Interviewer: A tryptophan sits among the greasy side chains of this site, on a HEAT repeat domain-containing protein from Micromonosporaceae. We have a 63-residue minibinder to go with it.

The target sequence: MSTDPPWSIGSWLDVVERPEIVDEVLDREDQYAGVALLALVLNHEDPDVVLPRVKRAMTSRDSQTRANALQSLGHHARLHGFVDTEAIGRLHQALRDRTVLGGFEIRGYAATAASDVGMFVRRGALPRWFRRRFAGPRRPPQG

The starting binder: MEELREQFRRRLREEGIKTSIAAAAMLEEMLEAGEDLGDFSVPQLFSILMDVEMEERDAAAAQ

How do they meet?

Designer: That tryptophan is the target's W12, and the binder's A24, F46 and M50 lie against it. The binder's second helix also reaches the target's I9 and N43, while its third runs from Y32 past Q71 to R78. All structures and outcomes here come from computer models, with no experiment behind them. Swaps always name binder residues, and each candidate is compared with the template, the best design so far.

Interviewer: Take I21→R/M54→Q. I21 rests on the target's I9 and N43, and M54 on H75 and R78.

Designer: This candidate is predicted to bind much more weakly, with no reliable placement on the target. Both swaps make nonpolar contacts polar, so either could be responsible.

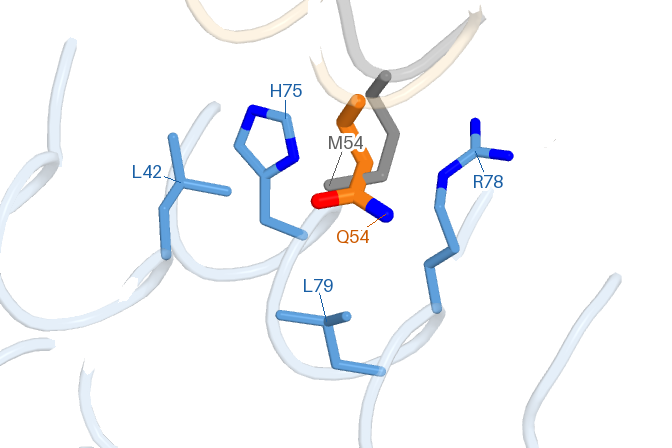
M54→Q near target L42, H75, R78 and L79, with the old side chain gray, the new one orange and target residues blue. Here and below, any dashes link polar atoms that lie close in one sampled model; the discussion ignores those that don't recur across predictions.

Interviewer: What about M50→D? The methionine touches the target's W12 and L42.

Designer: Predicted binding is far weaker, and the model cannot settle on a pose. Aspartate probably loses the packing and brings a charge into a greasy patch.

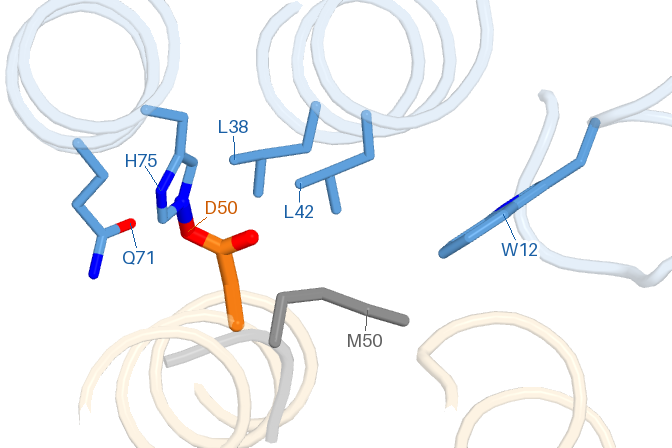
M50→D beside target W12, L38 and L42.

Interviewer: F46 meets the target's W12 and V35, and D58 forms a salt bridge with R78. What does F46→M/D58→Y do?

Designer: It is predicted to bind much more weakly. M46 adds target Y32, and Y58 hydrogen-bonds to H75, but the salt bridge goes. The binder shifts, and S20 leaves the target's L42 and N43. The new contacts apparently don't compensate.

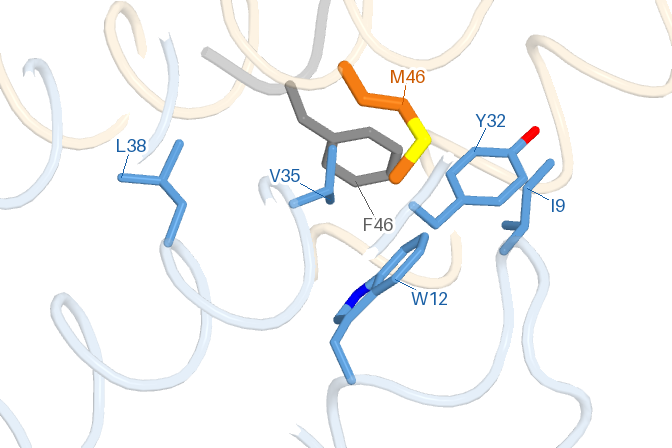
F46→M among target W12, Y32 and V35.

Interviewer: And S47→H, where serine hydrogen-bonds to the target's Q71?

Designer: Much weaker binding is predicted, without a convincing pose. Histidine may be unable to place its polar ring atoms where they find partners.

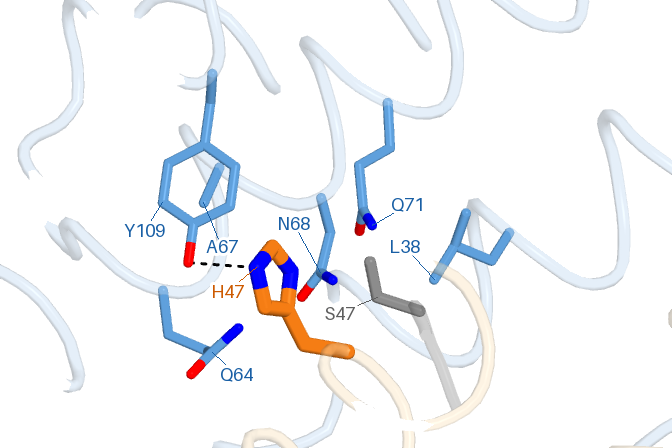
S47→H near target N68, Q71 and Y109.

Interviewer: V42→I changes a valine that leans on the target's Y32.

Designer: This one is predicted to bind more tightly and becomes the template. Isoleucine keeps Y32 and also reaches target W7, so its extra carbon likely fills space between the two aromatics.

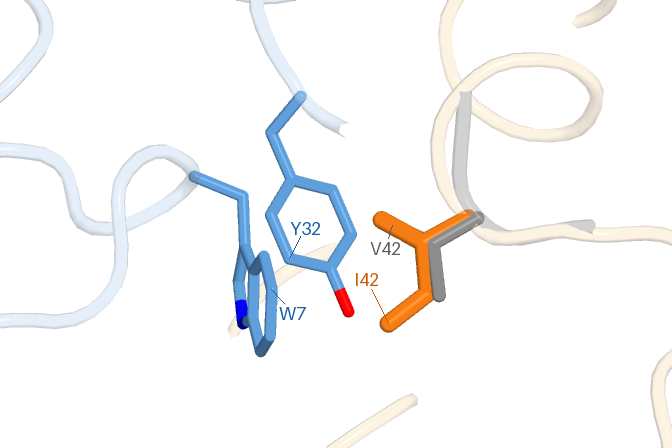
V42→I with target W7 and Y32.

Interviewer: Consider S20→T/S41→N/F46→D/A62→W. S20 meets the target's L42 and N43, S41 grazes Q64, F46 now touches W7, W12 and V35, and A62 has no steady partner.

Designer: It is expected to bind far more weakly, and no dependable pose emerges. I suspect the aspartate among nonpolar neighbors, though four swaps share the result.

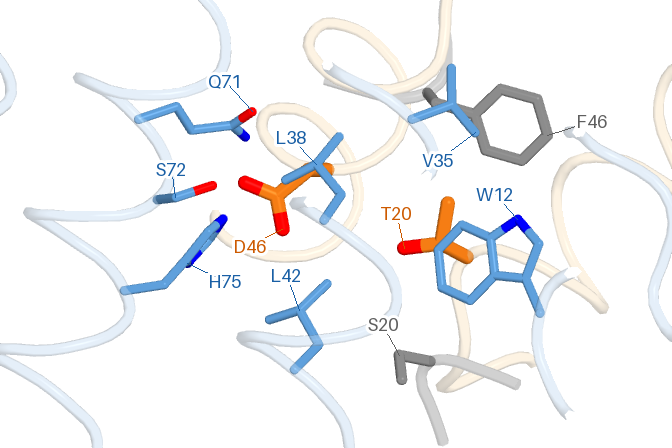
F46→D and S20→T, overlaid on the template's pose, near target W12, V35 and L42.

Interviewer: How about S20→R/A24→V/S47→E/D51→E? S20 hydrogen-bonds to the target's N43, A24 sits on W12, and S47 and D51 bond to Q71.

Designer: The prediction is much weaker binding, with the placement uncertain. Every side chain grows, so crowding is plausible, but I cannot say where.

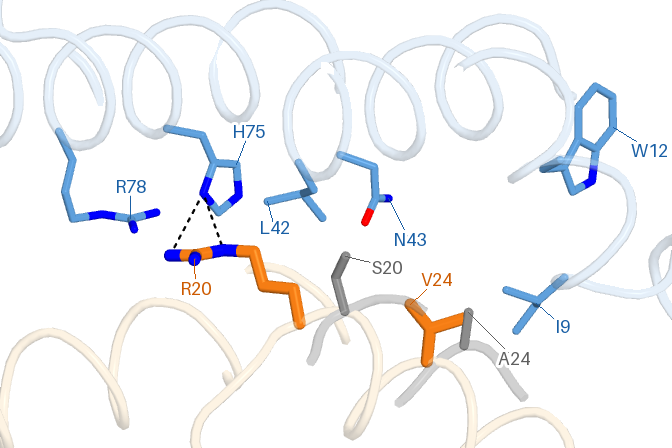
S20→R and A24→V near target W12, L42 and N43.

Interviewer: What if F46→M comes alone, replacing the ring against the target's W7, W12 and V35?

Designer: It is predicted to bind more weakly. Methionine keeps those partners and adds L38, but a flexible chain may fit the tryptophans less well than a flat ring does here.

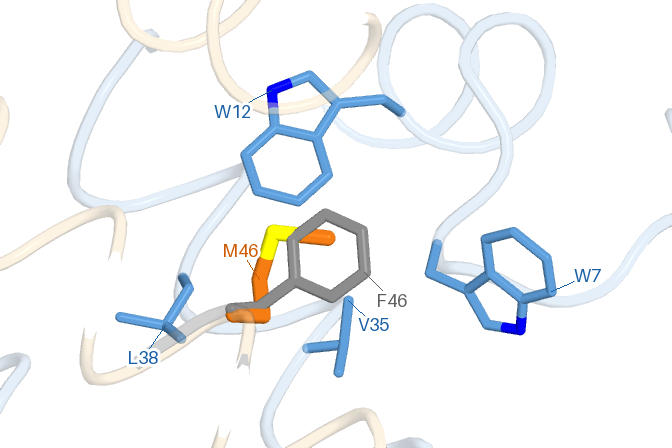
F46→M among target W7, W12, V35 and L38.

Interviewer: F40→Y alters a loop residue with no steady target contact.

Designer: Predicted binding becomes much weaker. The tyrosine finds no lasting partner either, yet the pose moves and P43 loses its backbone hydrogen bond to target N68. The contacts don't explain why a hydroxyl does this.

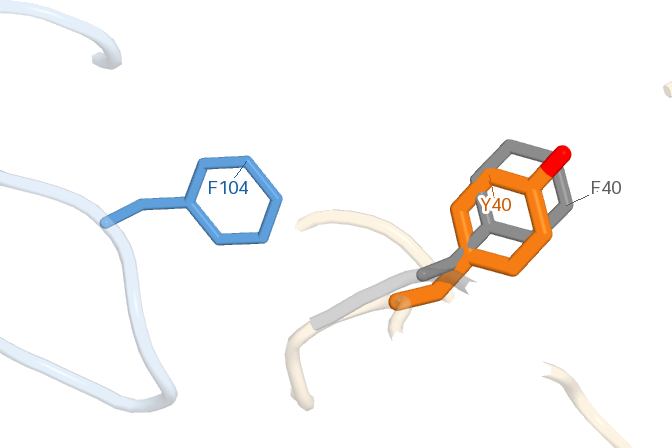
F40→Y near target F104, with the old binder overlaid on the new pose.

Interviewer: Now E28→S/F46→M/E53→W/D58→E. E28 meets the target's S8 and I9, F46 the tryptophans and V35, E53 nothing consistently, and D58 pairs with R78.

Designer: Together they are predicted to bind more tightly, and all four enter the template. S28 brushes target W7, M46 adds L38, W53 grazes L42, and E58 keeps the salt bridge. Since methionine alone was unfavorable, the gain presumably involves the other swaps, but none is isolated.

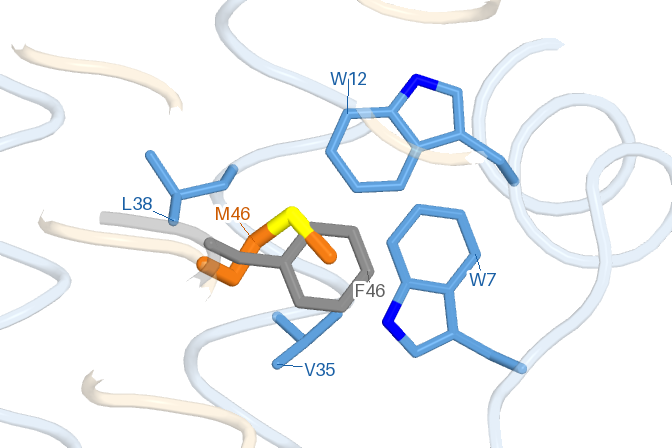
F46→M against target W7, W12, V35 and L38.

Interviewer: What of S20→H/S28→E? S20 holds the target's L42 and N43, while S28 only skims W7.

Designer: It is predicted to bind far more weakly. H20 adds a hydrogen bond to target W12, and E28 regains S8 and I9, but I21 loses N43. Histidine may displace the helix; a richer set of contacts need not mean a better fit.

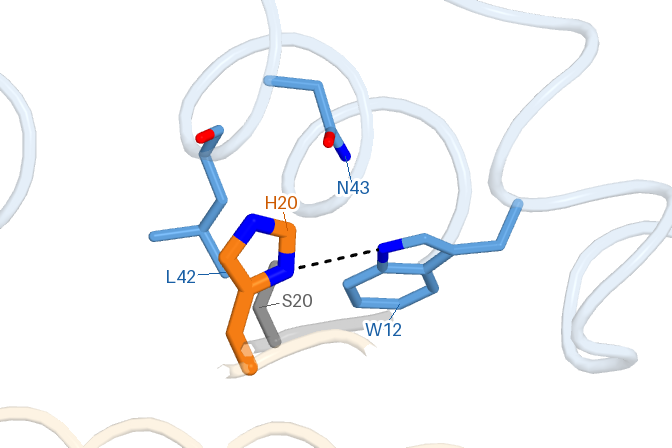
S20→H beside target W12, L42 and N43.

Interviewer: Take I42→E/P43→R/S47→N/E58→I. I42 touches the target's W7 and Y32, and P43 meets Y32, V35, Q64 and N68. S47 bonds to Q71, and E58 to R78.

Designer: Much weaker binding is expected, and the model has no firm pose. Two nonpolar contacts become charged and a salt bridge is removed, any of which could contribute.

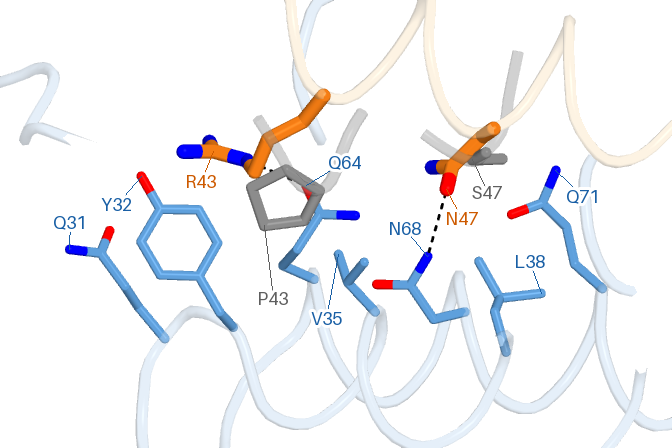
P43→R and S47→N near target Y32, V35, N68 and Q71.

Interviewer: And M46→H/S47→Y? M46 lies against the target's W7, W12, V35 and L38, and S47 bonds to Q71.

Designer: The pair is predicted to bind more tightly and becomes the template. H46 keeps all but L38. Y47 spreads over target A67, Q71 and Y109, retaining the backbone bond to Q71. The binder's Q44 gains hydrogen bonds to Q64 and Y109, while D51 loses its bond to Q71. Tyrosine's broad packing is a likely contributor, though histidine arrives with it.

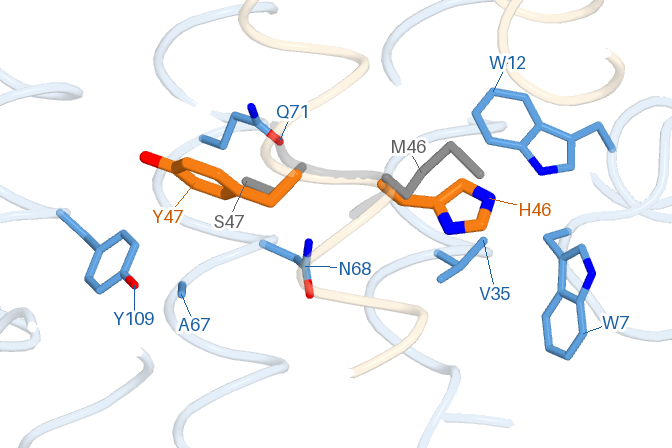
S47→Y and M46→H with target W7, W12, Q71 and Y109.

Interviewer: Consider I21→T/L31→R/Y47→F/M50→I. I21 touches the target's I9, W12 and N43, L31 skims W7, Y47 covers A67, Q71 and Y109, and M50 meets W12 and L42.

Designer: Binding is predicted to be far weaker, with no trustworthy pose. Shorter, branched residues at 21 and 50 may spoil the packing around W12, so this doesn't show that tyrosine's hydroxyl is essential.

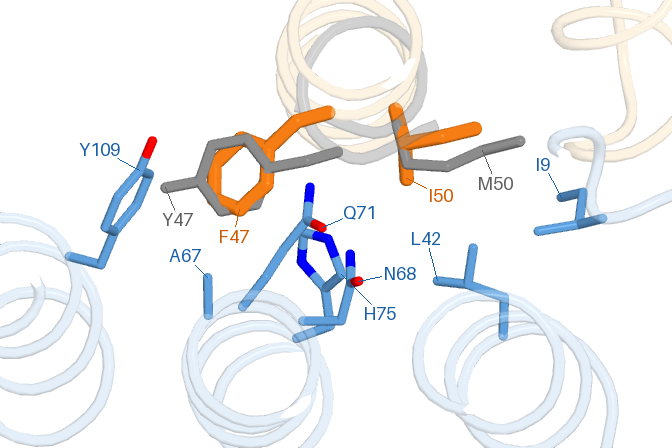
Y47→F and M50→I near target L42, Q71 and Y109.

Interviewer: What about P43→I? Proline nestles against the target's Y32, V35 and Q64, with a backbone bond to N68.

Designer: It is predicted to bind much more weakly and has no settled placement. Nonpolar character seems insufficient. Proline's compact ring probably both fits this spot and shapes the start of the third helix.

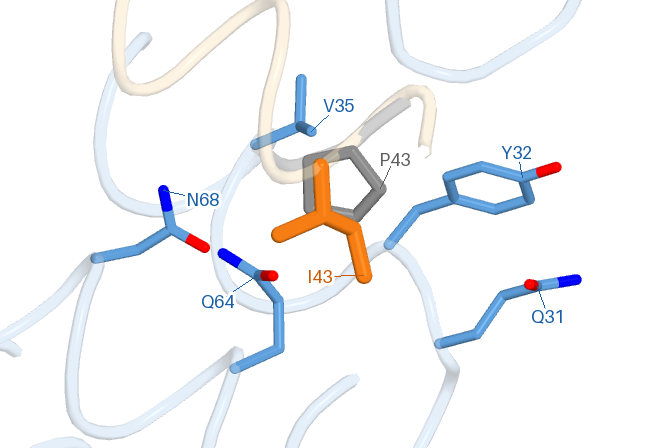
P43→I, overlaid on the template's pose, near target Y32, V35 and N68.

Interviewer: H46→F/Y47→S restores two starting residues. H46 touches the target's tryptophans and V35, and Y47 touches A67, Q71 and Y109.

Designer: The model predicts weaker binding. F46 has histidine's partners, but S47 keeps only Q71, and Q44 loses both hydrogen bonds. D51 regains Q71 and M1 meets target F104, apparently too little to compensate. That points toward tyrosine without isolating it.

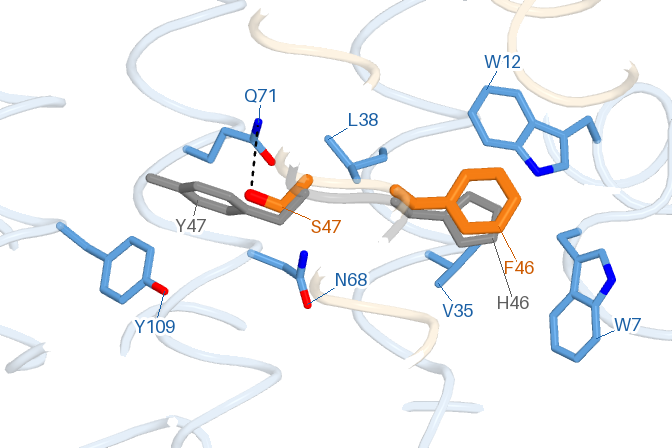
Y47→S and H46→F near target W12, Q71 and Y109.

Interviewer: Take A24→L/I42→A/P43→L/M54→F. A24 touches the target's W12, I42 its W7 and Y32, P43 the patch around V35, and M54 its H75, R78 and L79.

Designer: Far weaker binding is predicted, and the pose is unresolved. Everything stays nonpolar, so shape is the likely trouble, including the lost proline.

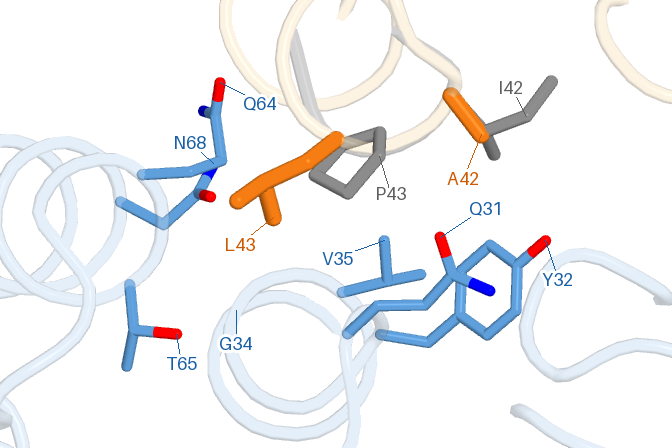
P43→L and I42→A, overlaid on the template's pose, near target Y32 and V35.

Interviewer: And S20→V/P43→E? Their hydrogen bonds go to the target's N43 and N68, respectively.

Designer: This candidate is expected to bind much more weakly, again lacking a credible pose. Valine has no hydroxyl for N43, and glutamate puts a charge beside target V35; either may matter.

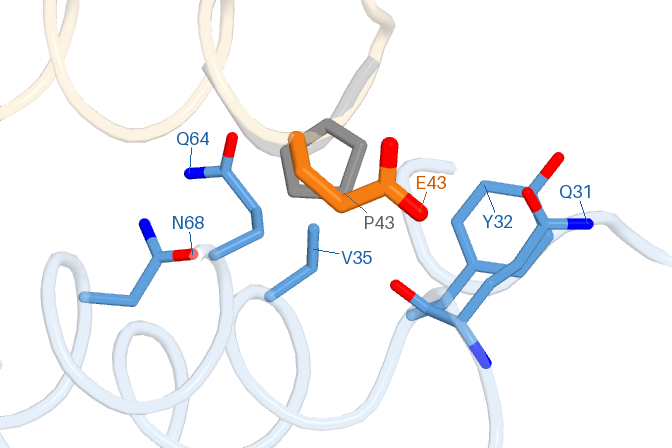
P43→E, overlaid on the template's pose, near target Y32, V35 and N68.

Interviewer: How does L31→K/I42→L/Y47→A/E58→P fare? L31 skims the target's W7, I42 meets W7 and Y32, Y47 covers A67, Q71 and Y109, and E58 now only grazes R78 and F120.

Designer: It is predicted to bind far more weakly. L42 in the binder misses target W7, A47 keeps just the backbone bond to Q71, and Q44 loses its hydrogen bonds. K31 and P58 have no steady partners. Lost packing is a likely cause, and proline may also disturb the helix.

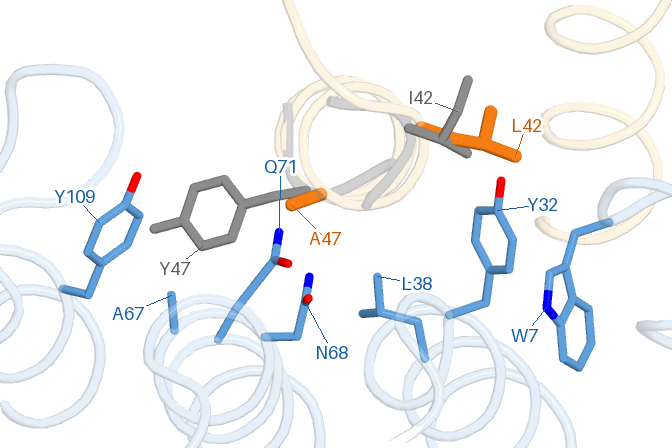
Y47→A and I42→L near target W7, Y32, Q71 and Y109.

Interviewer: Which design comes out best?

Designer: The template carrying E28→S/V42→I/F46→H/S47→Y/E53→W/D58→E relative to the start. It is predicted to bind much more tightly than the starting binder, with a confidently modelled interface.

Its sequence: MEELREQFRRRLREEGIKTSIAAAAMLSEMLEAGEDLGDFSIPQLHYILMDVWMEEREAAAAQ

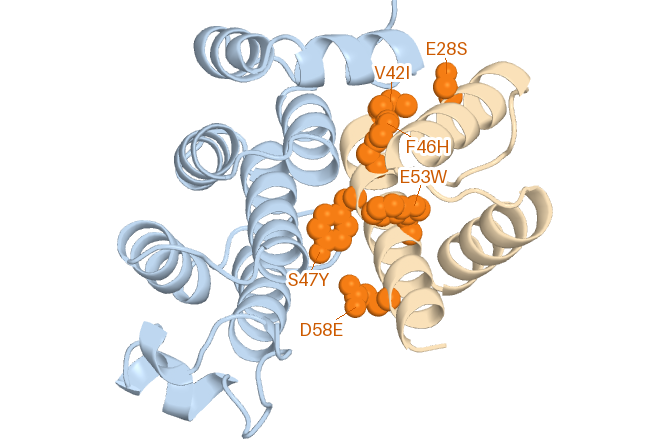
The final complex, with the target pale blue, the binder pale orange and side chains that differ from the start as orange spheres.

Interviewer: So what does this target want from a binder?

Designer: The predictions favor closely fitted packing around the target's W12, supplied by the binder's I21, small A24 and long, nonpolar M50. Position 46 takes an uncharged residue, histidine in the best design. They favor isoleucine at 42 to span target W7 and Y32, and proline at 43. Tyrosine at 47, paired with H46, covers Q71 and Y109, with Q44 hydrogen-bonding nearby. The best design also keeps a small hydroxyl at 20 for target N43, and methionine at 54 against H75, R78 and L79.

They disfavor aspartate at 50, replacing P43, histidine at 47 and tyrosine at 40. Candidates that add bulk at 20 or 24, or charge to the greasy contacts, also fare poorly, though those swaps always come with others.